# Swapping side chains on a nanobody against an ArnR1-like protein

Our starting design is a 125-residue nanobody modelled against an ArnR1-like winged helix-turn-helix domain-containing protein from Pyrobaculum. Nothing here has been made or tested at the bench, so structures and binding effects alike are predictions.

Target: MIDVKDLASRITVADVAVLAVLFAYGGELAEGDLLYHVSKLGYDAELRYLWELKLVEFDAGYWRLTRRGVELLEAVDDVMKLFDRAKIRERIKAKK

Starting nanobody, numbered sequentially: QVQLQESGGGLVQAGGSLRLSCAASGRTRYTNAMGWFRQAPGKEREFVAAIRWSDGITKYVDSVKGRFTISRDNSKNTVYLEMNSLKPEDTAVYYCGAIFGANLGRRIMESVLYWGQGTQVTVSS

The two are predicted to dock like this:
């Protein structure tokens, strides 16, 4: 099993956006709703890659955040707090 | 990281009552709900009750409805399980769980992000 911190080096801001959207909506969304919300943030969803990494799972048309996915979100938050203390206005969520 | 500390377990006679507490400490914004779970010897851990932090919506396993009450105190980051009319089949280690899913649905076990260490409840006949 690949460690969550190691996974963080292998994912993009768009991948994090997918996980964050799922969390914001209670941990699961129908695929159409998930893709809609991620696109409104300006990102293309890469759901297959996240599924392969076990950060999300798919069942009956719904995508669901996993424990590993939440652990990745926690790891990203820890990094963002370092930049927040420095009052850096650089984009924390990059738009691609 | 969230650390969960259960307390309030013990030995009680059938028909008796206990109140469990679970204090949450540490940091995470990824916890939407808290729950109580239990594991009897030789059995799988099972869901007992859950409460959502934001609005206090609760869910119970059928076998405890009317007997157990989950409640929360947001100011203390603490949840409680009041157990009344206890039966020998309620004997188990009771665990507190921090839940990241806001849907208190049938897969609630898979939404537990952090577990407590457990507290023993023993109901004698």
């Amino acid at each position: 099993m690949i460690d969550v911190k190691d996974l963080a080096s292998r994912i993009t801001v768009a991948d994090v956006a997918v996980l964050a959207v799922l969390f914001a909506y209670g941990g699961e969304l129908a695929e159409g709703d998930l893709l809609y919300h991620v696109s409104k943030l300006g990102y293309d969803a890469e759901l297959r890659y996240l599924w392969e990494l076990k950060l999300v799972e798919f069942d009956a048309g719904y995508w669901r955040l996993t424990r590993r996915g939440v652990e990745l979100l926690e790891a990203v938050d820890d990094v963002m707090k370092l930049f927040d203390r420095a009052k850096i206005r650089e984009r924390i969520k990059a738009k691609k | 990281q969230v650390q969960l500390q259960e307390s309030g377990g013990g030995l009680v006679q059938a028909g008796g009552s206990l109140r469990l507490s679970c204090a949450a400490s540490g940091r995470t914004r990824y916890t939407n709900a808290m729950g109580w779970f239990r594991q009897a010897p030789g059995k799988e851990r099972e869901f007992v009750a859950a409460i959502r932090w934001s609005d206090g919506i609760t869910k119970y396993v059928d076998s405890v409805k009317g007997r157990f009450t989950i409640s929360r105190d947001n100011s203390k980051n603490t949840v409680y399980l009041e157990m009344n009319s206890l039966k020998p089949e309620d004997t188990a280690v009771y665990y507190c769980g921090a839940i990241f899913g806001a849907n208190l649905g049938r897969r609630i076990m898979e939404s537990v992000l952090y577990w407590g260490q457990g507290t023993q409840v023993t109901v004698s006949s």

The binder's CDR1 loop lies against the target's helices, around F23, E74 and D77. Its CDR3 loop runs from the target's R67 and V70 across the loop at G26 to strand residues E28, D59 and R64.

Every swap is in the binder, and each candidate is compared with the parent sequence, meaning the best design so far.

## T28P and L113F

Q: T28 hydrogen-bonds to the target's E74. L113 rests on the target's V70, with its backbone bonded to R67. What do proline and phenylalanine do here?

A: The pair is predicted to diminish binding sharply, and no reliable pose emerges. Proline lacks threonine's hydroxyl and phenylalanine needs more room, so either could be responsible.

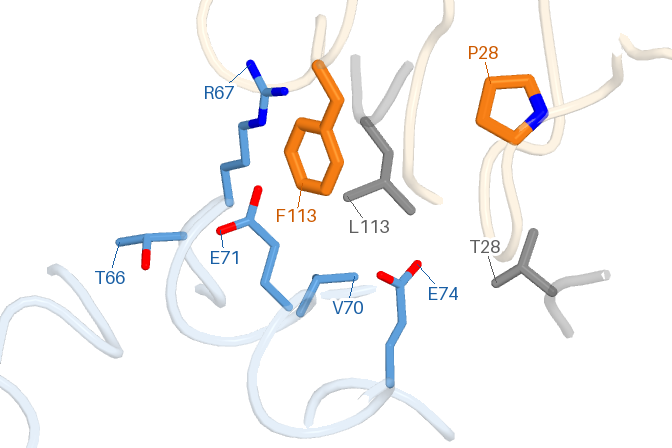
T28P and L113F near the target's R67, V70 and E74, with old side chains gray, new ones orange and target residues blue. Each close-up shows one of several predicted models, with close polar atoms joined by dashes; a bond that most other predictions lack is treated as absent in the text.

## N103F

Q: N103 hydrogen-bonds to the target's E28. How does an aromatic ring compare?

A: It underperforms badly in silico. The pose is uncertain, but phenylalanine's side chain cannot form that bond and probably makes a poor neighbour for a carboxylate.

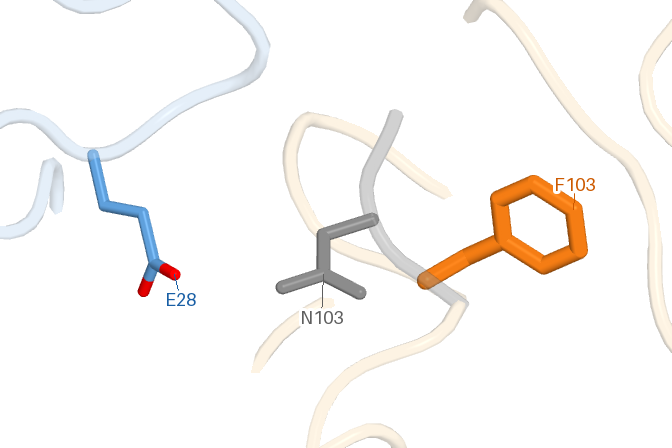
N103F laid onto the parent's pose, beside the target's E28.

## E110L

Q: E110 sits near the target's E57, another negative charge. What happens with neutral leucine?

A: The swap is expected to hurt, and the binder's placement becomes unclear. Removing a repulsion sounds useful, so the contacts don't explain this result.

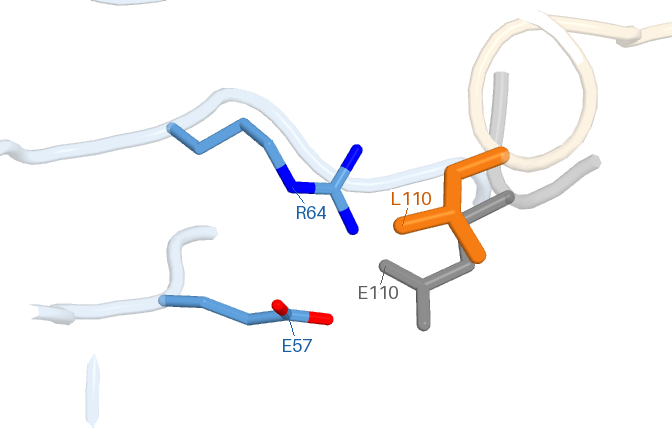
E110L with the target's E57 and R64.

## F100I and A102M

Q: F100 lies across the target's L65, T66, R67 and V70, while A102 hugs the target's G26, backbone bonded to backbone. How do isoleucine and methionine fare?

A: Predicted binding drops, with no dependable pose. Isoleucine may cover less surface than the ring, or methionine may crowd a close approach.

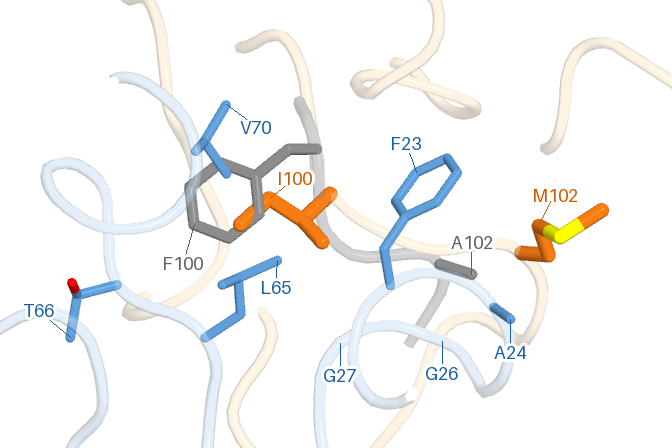
F100I and A102M near the target's G26, L65, T66 and V70.

## L113T

Q: What if L113, which covers the target's V70 beside R67, becomes threonine?

A: This is expected to hurt a great deal, and the model finds no convincing pose. A shorter, more polar side chain probably covers V70 poorly.

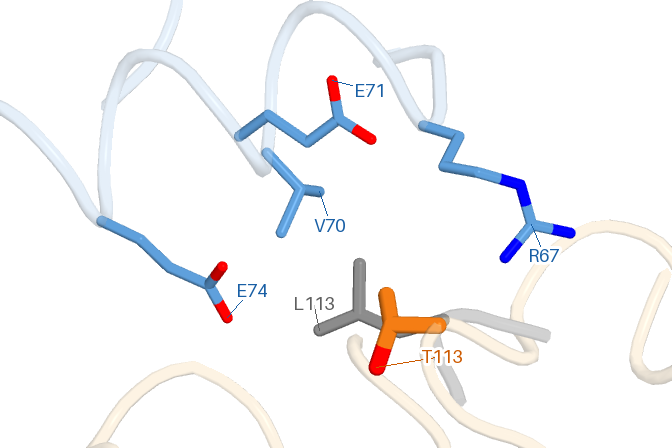
L113T with the target's R67 and V70.

## L113I

Q: Isoleucine matches leucine in size and greasiness. How does it do in L113's place against the target's V70?

A: It underperforms in silico, again without a settled pose. Isoleucine branches closer to the backbone, suggesting that shape matters here as well as hydrophobicity.

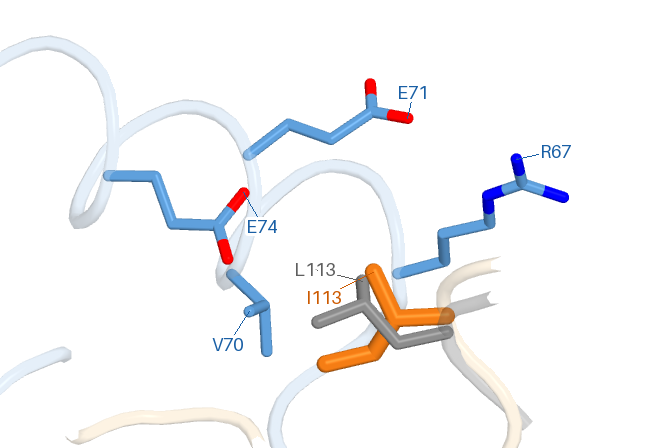
L113I with the target's R67 and V70.

## R107K and Y114I

Q: R107 forms a salt bridge with the target's D59 and leans on the like-charged R64. Y114 hydrogen-bonds to the target's E74. What do lysine and isoleucine bring?

A: Together they are predicted to diminish binding, leaving the pose unresolved. Lysine keeps the charge but loses arginine's flat tip, and isoleucine has no hydroxyl. Their effects can't be separated.

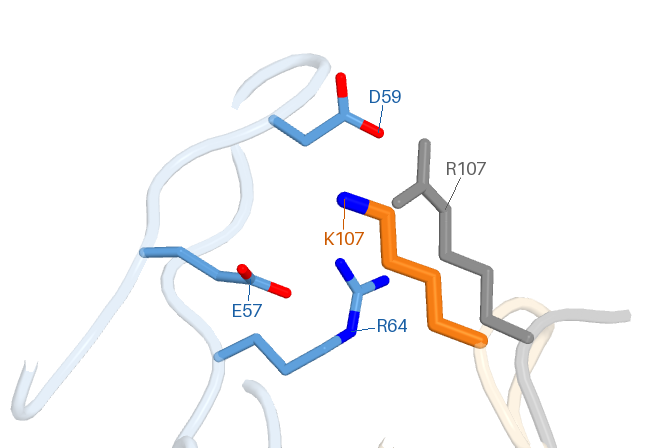
R107K with the target's E57, D59 and R64.

## R29N and L113S

Q: R29 forms a salt bridge with the target's D77, and L113 covers the target's V70. What about small polar residues at both?

A: The candidate underperforms in silico and has no trustworthy pose. It gives up both a charge pair and a hydrophobic contact, and either could matter.

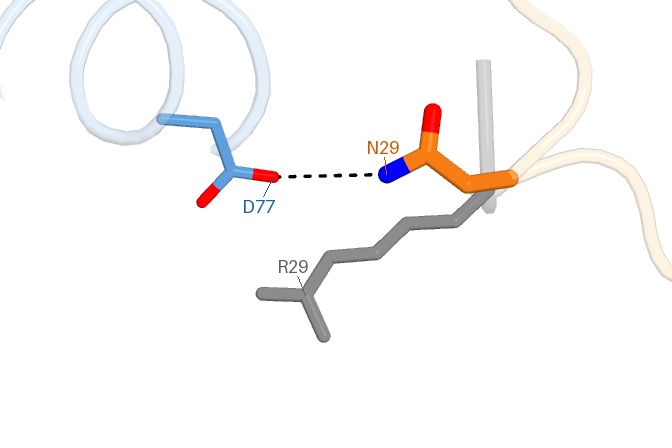
R29N with the target's D77.

## Y30R and N32E

Q: Y30 nestles among the target's F23, V70, L73 and E74 and hydrogen-bonds to D77. N32 touches the target's F23. How do charged replacements fare?

A: They are expected to hurt severely. No clear pose remains to inspect, but charges plausibly suit this largely hydrophobic patch poorly.

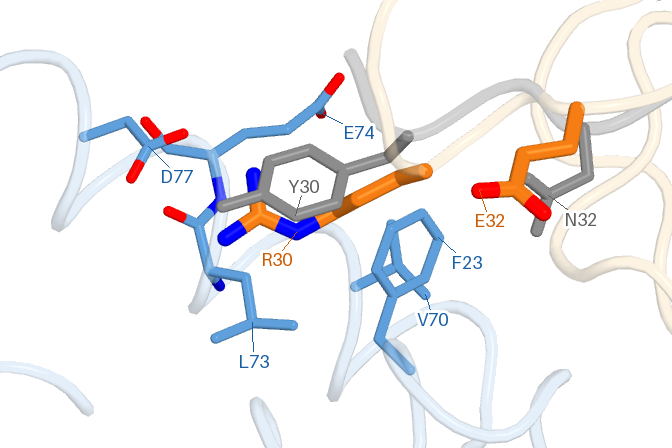
Y30R and N32E laid onto the parent's pose, near the target's F23, V70, L73 and D77.

## N32Y

Q: N32 simply rests against the target's F23. What does a larger tyrosine do?

A: It is predicted to boost binding, and this candidate becomes the parent sequence. Y32 lies against the target's F23 and G26 and hydrogen-bonds to the backbone of F23, A24 and G26. The ring likely fills space while carrying a hydroxyl within reach of that backbone.

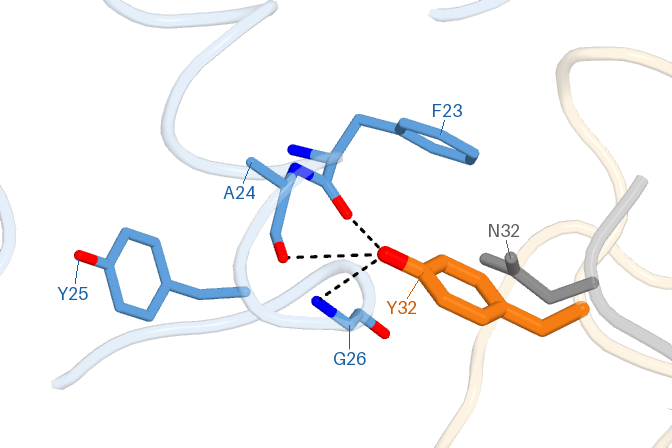
N32Y with the target's F23, A24 and G26.

## R107Y

Q: In the current parent, R107 pairs with the target's E57 and remains near the positive R64. What if it becomes tyrosine?

A: The candidate outperforms its parent in silico, so Y107 is kept. It rests on the target's R64 and hydrogen-bonds to D59. The binder's R106 gains a salt bridge to D59, and its E110 no longer sits near E57. A neutral ring probably suits R64 better than another positive charge does.

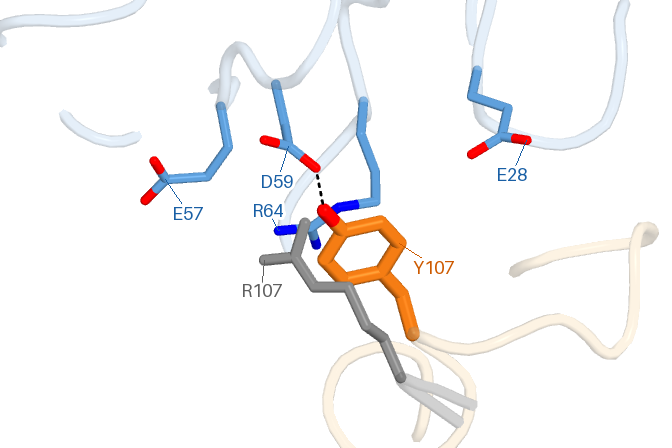
R107Y with the target's E57, D59 and R64.

## R29N and E110Y

Q: R29 pairs with the target's D77, while E110 now only grazes the target's R64 and R67. How do asparagine and tyrosine compare?

A: Predicted binding falls steeply, and the pose is indeterminate. The missing salt bridge is one suspect, though the added bulk at 110 could contribute.

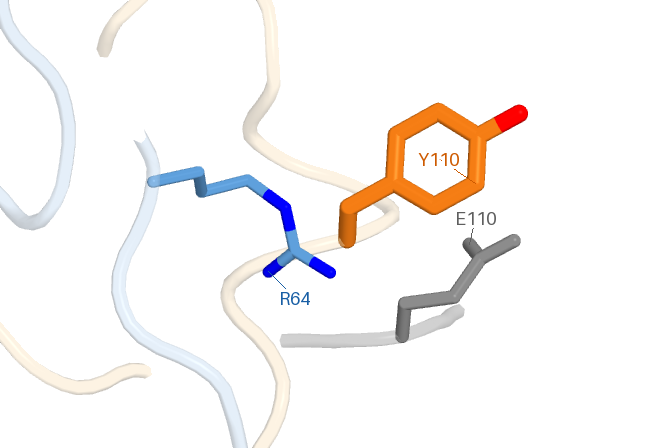
E110Y with the target's R64.

## Y32H and Y107R

Q: Y32 bonds to the target's backbone at F23 and A24, and Y107 touches the target's D59 and R64. What happens with histidine at 32 and arginine back at 107?

A: The pair is expected to hurt. H32 keeps the bond to F23 but misses A24, while R107 pairs with E57 and again brings its charge beside R64. The binder's Y30 and F100 also lose some packing. Either swap could account for the drop.

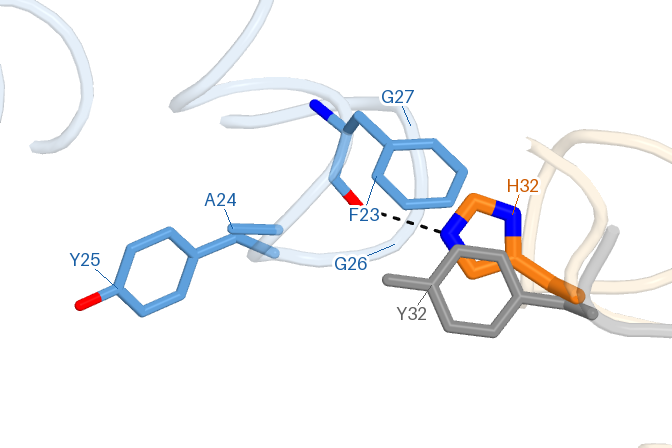
Y32H with the target's F23, A24 and G26.

## G101S and Y107F

Q: G101 hardly reaches the target's G26. Y107 rests on the target's R64 and bonds to D59. What comes of adding a hydroxyl at 101 and removing one at 107?

A: The combination is predicted to boost binding, and both swaps join the parent sequence. S101 hydrogen-bonds to the backbone of G26 and F107 stays on R64, though the binder's F100 loses touch with L65. The hydroxyl at 107 appears dispensable here, but neither swap can take sole credit.

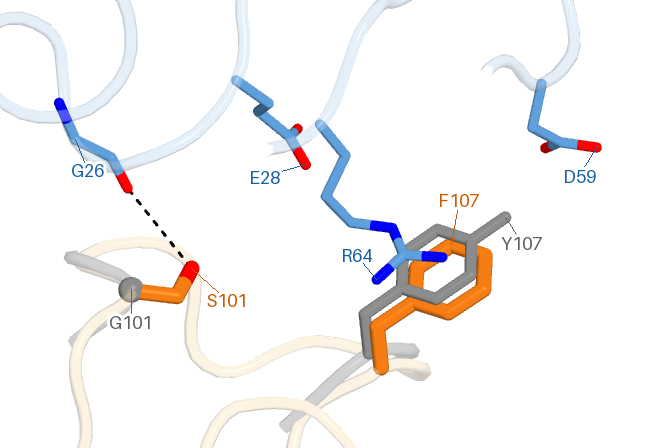
G101S and Y107F with the target's G26, D59 and R64.

## L113N

Q: L113 still sits on the target's V70, its backbone bonded to R67. How does similarly sized asparagine do?

A: It underperforms heavily in silico, with no credible pose. Asparagine could make the same backbone bond, so the loss probably reflects leucine's nonpolar fit.

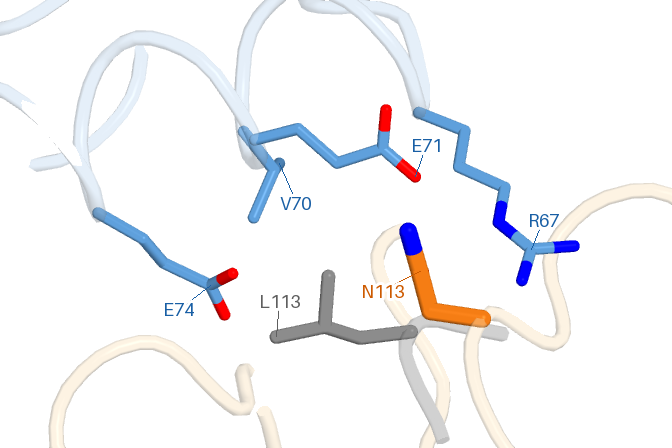
L113N with the target's R67 and V70.

## R29Y and F100S

Q: R29 pairs with the target's D77, and F100 covers the target's T66, R67 and V70. What do tyrosine and serine do?

A: They are predicted to diminish binding greatly. The binder shifts, with Y29 moving onto the target's F23 and S100 only brushing the surface. The binder's R27 gains a salt bridge to D78, but T28, Y32 and S101 lose hydrogen bonds. Either swap might drive the slippage.

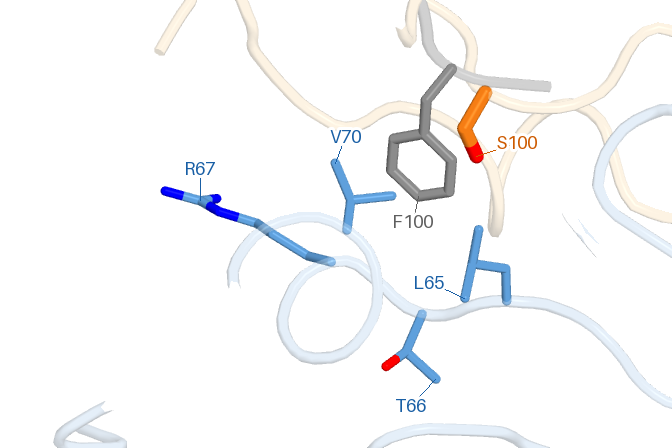
F100S with the target's L65, T66, R67 and V70.

## R29Y

Q: What if R29, the partner of the target's D77, becomes tyrosine while F100 stays?

A: This alone is expected to hurt considerably. Y29 again settles on the target's F23, the binder's R27 pairs with D78, and T28 loses its bond to E74. The new contacts apparently cannot replace the D77 salt bridge. The cost of F100S by itself remains unknown.

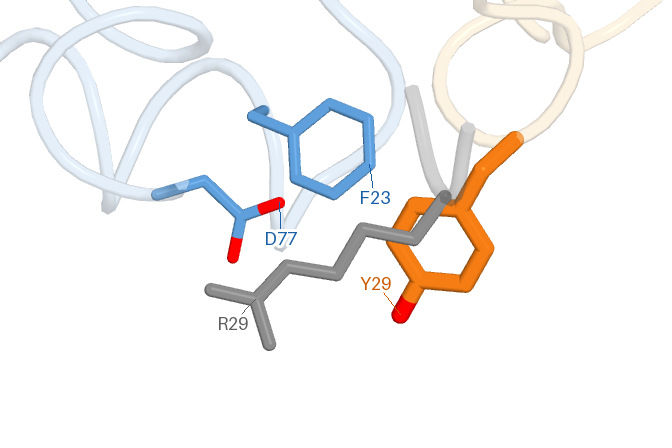
R29Y with the target's F23 and D77.

## R106K and Y114N

Q: R106 forms a salt bridge with the target's D59, and Y114 touches and hydrogen-bonds to the target's E74. How do lysine and asparagine fare?

A: The candidate outperforms in silico and becomes the parent sequence. K106 keeps the salt bridge, while N114 has no lasting contact with the target. The binder's T28 lets go of E74, and its R27 engages E74 and pairs with D78. That rearrangement may help, but the contacts don't show which swap matters.

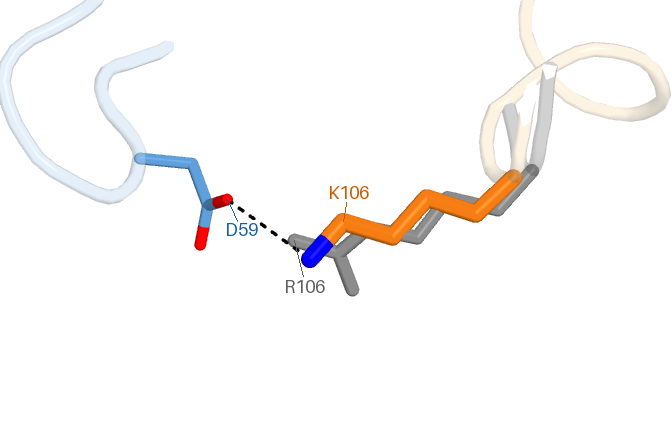
R106K with the target's D59.

## Y30R and N103K

Q: Y30 lies in the target's F23, V70 and L73 patch and bonds to D77. N103 bonds to the target's E28. What do positive charges do beside these acids?

A: They are predicted to diminish binding drastically, and the pose moves. R30 pairs with D77 but leaves V70, while the binder's R29 switches from D77 to E74. K103 ends up on the target's R64 instead of E28. The new salt bridges seem to come at the expense of fit, though the blame can't be divided.

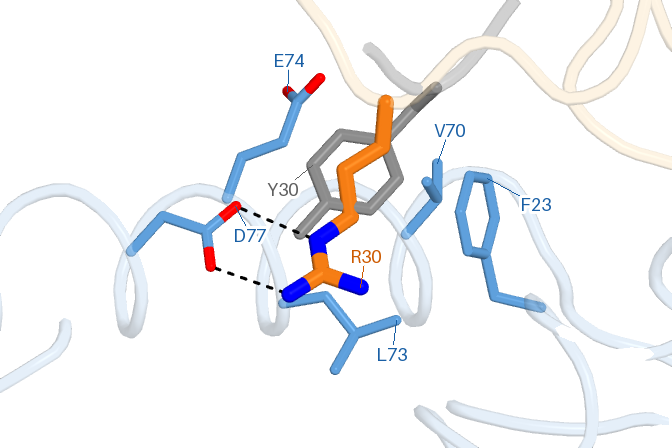
Y30R with the target's F23, V70, L73, E74 and D77.

## The final design

The best design carries N32Y, G101S, R106K, R107F and Y114N. It far outperforms the start in silico, and its interface is modelled with confidence.

Final nanobody: QVQLQESGGGLVQAGGSLRLSCAASGRTRYTYAMGWFRQAPGKEREFVAAIRWSDGITKYVDSVKGRFTISRDNSKNTVYLEMNSLKPEDTAVYYCGAIFSANLGKFIMESVLNWGQGTQVTVSS

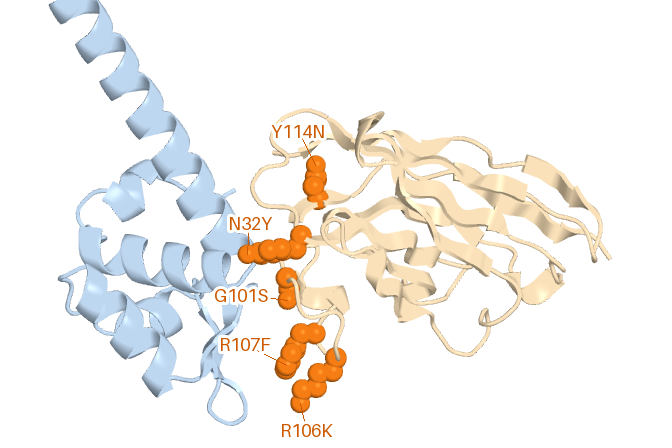
The final complex, with the target pale blue, the binder pale orange and side chains that differ from the start as orange spheres.

## What this target wants

Along the target's helices, the predictions favor arginine at binder position 29 for D77, and leucine at 113 against V70. They also favor keeping the rings of Y30 and F100 on the surface around V70, although those two were only changed alongside other swaps. The binder's R27 adds a salt bridge to D78.

Around the target's F23 and G26, the favored design bonds to exposed backbone through Y32, S101 and A102. Toward the strands, it offers asparagine at 103 for E28, a positive charge at 106 for D59, and a neutral aromatic ring at 107 for R64.

The predictions argue against polar or differently branched residues at 113, a ring at 29 or 103, and arginine at 107 beside the target's R64. They also counsel caution with charges in the F23 patch and with replacing E110, whose role its contacts leave unexplained.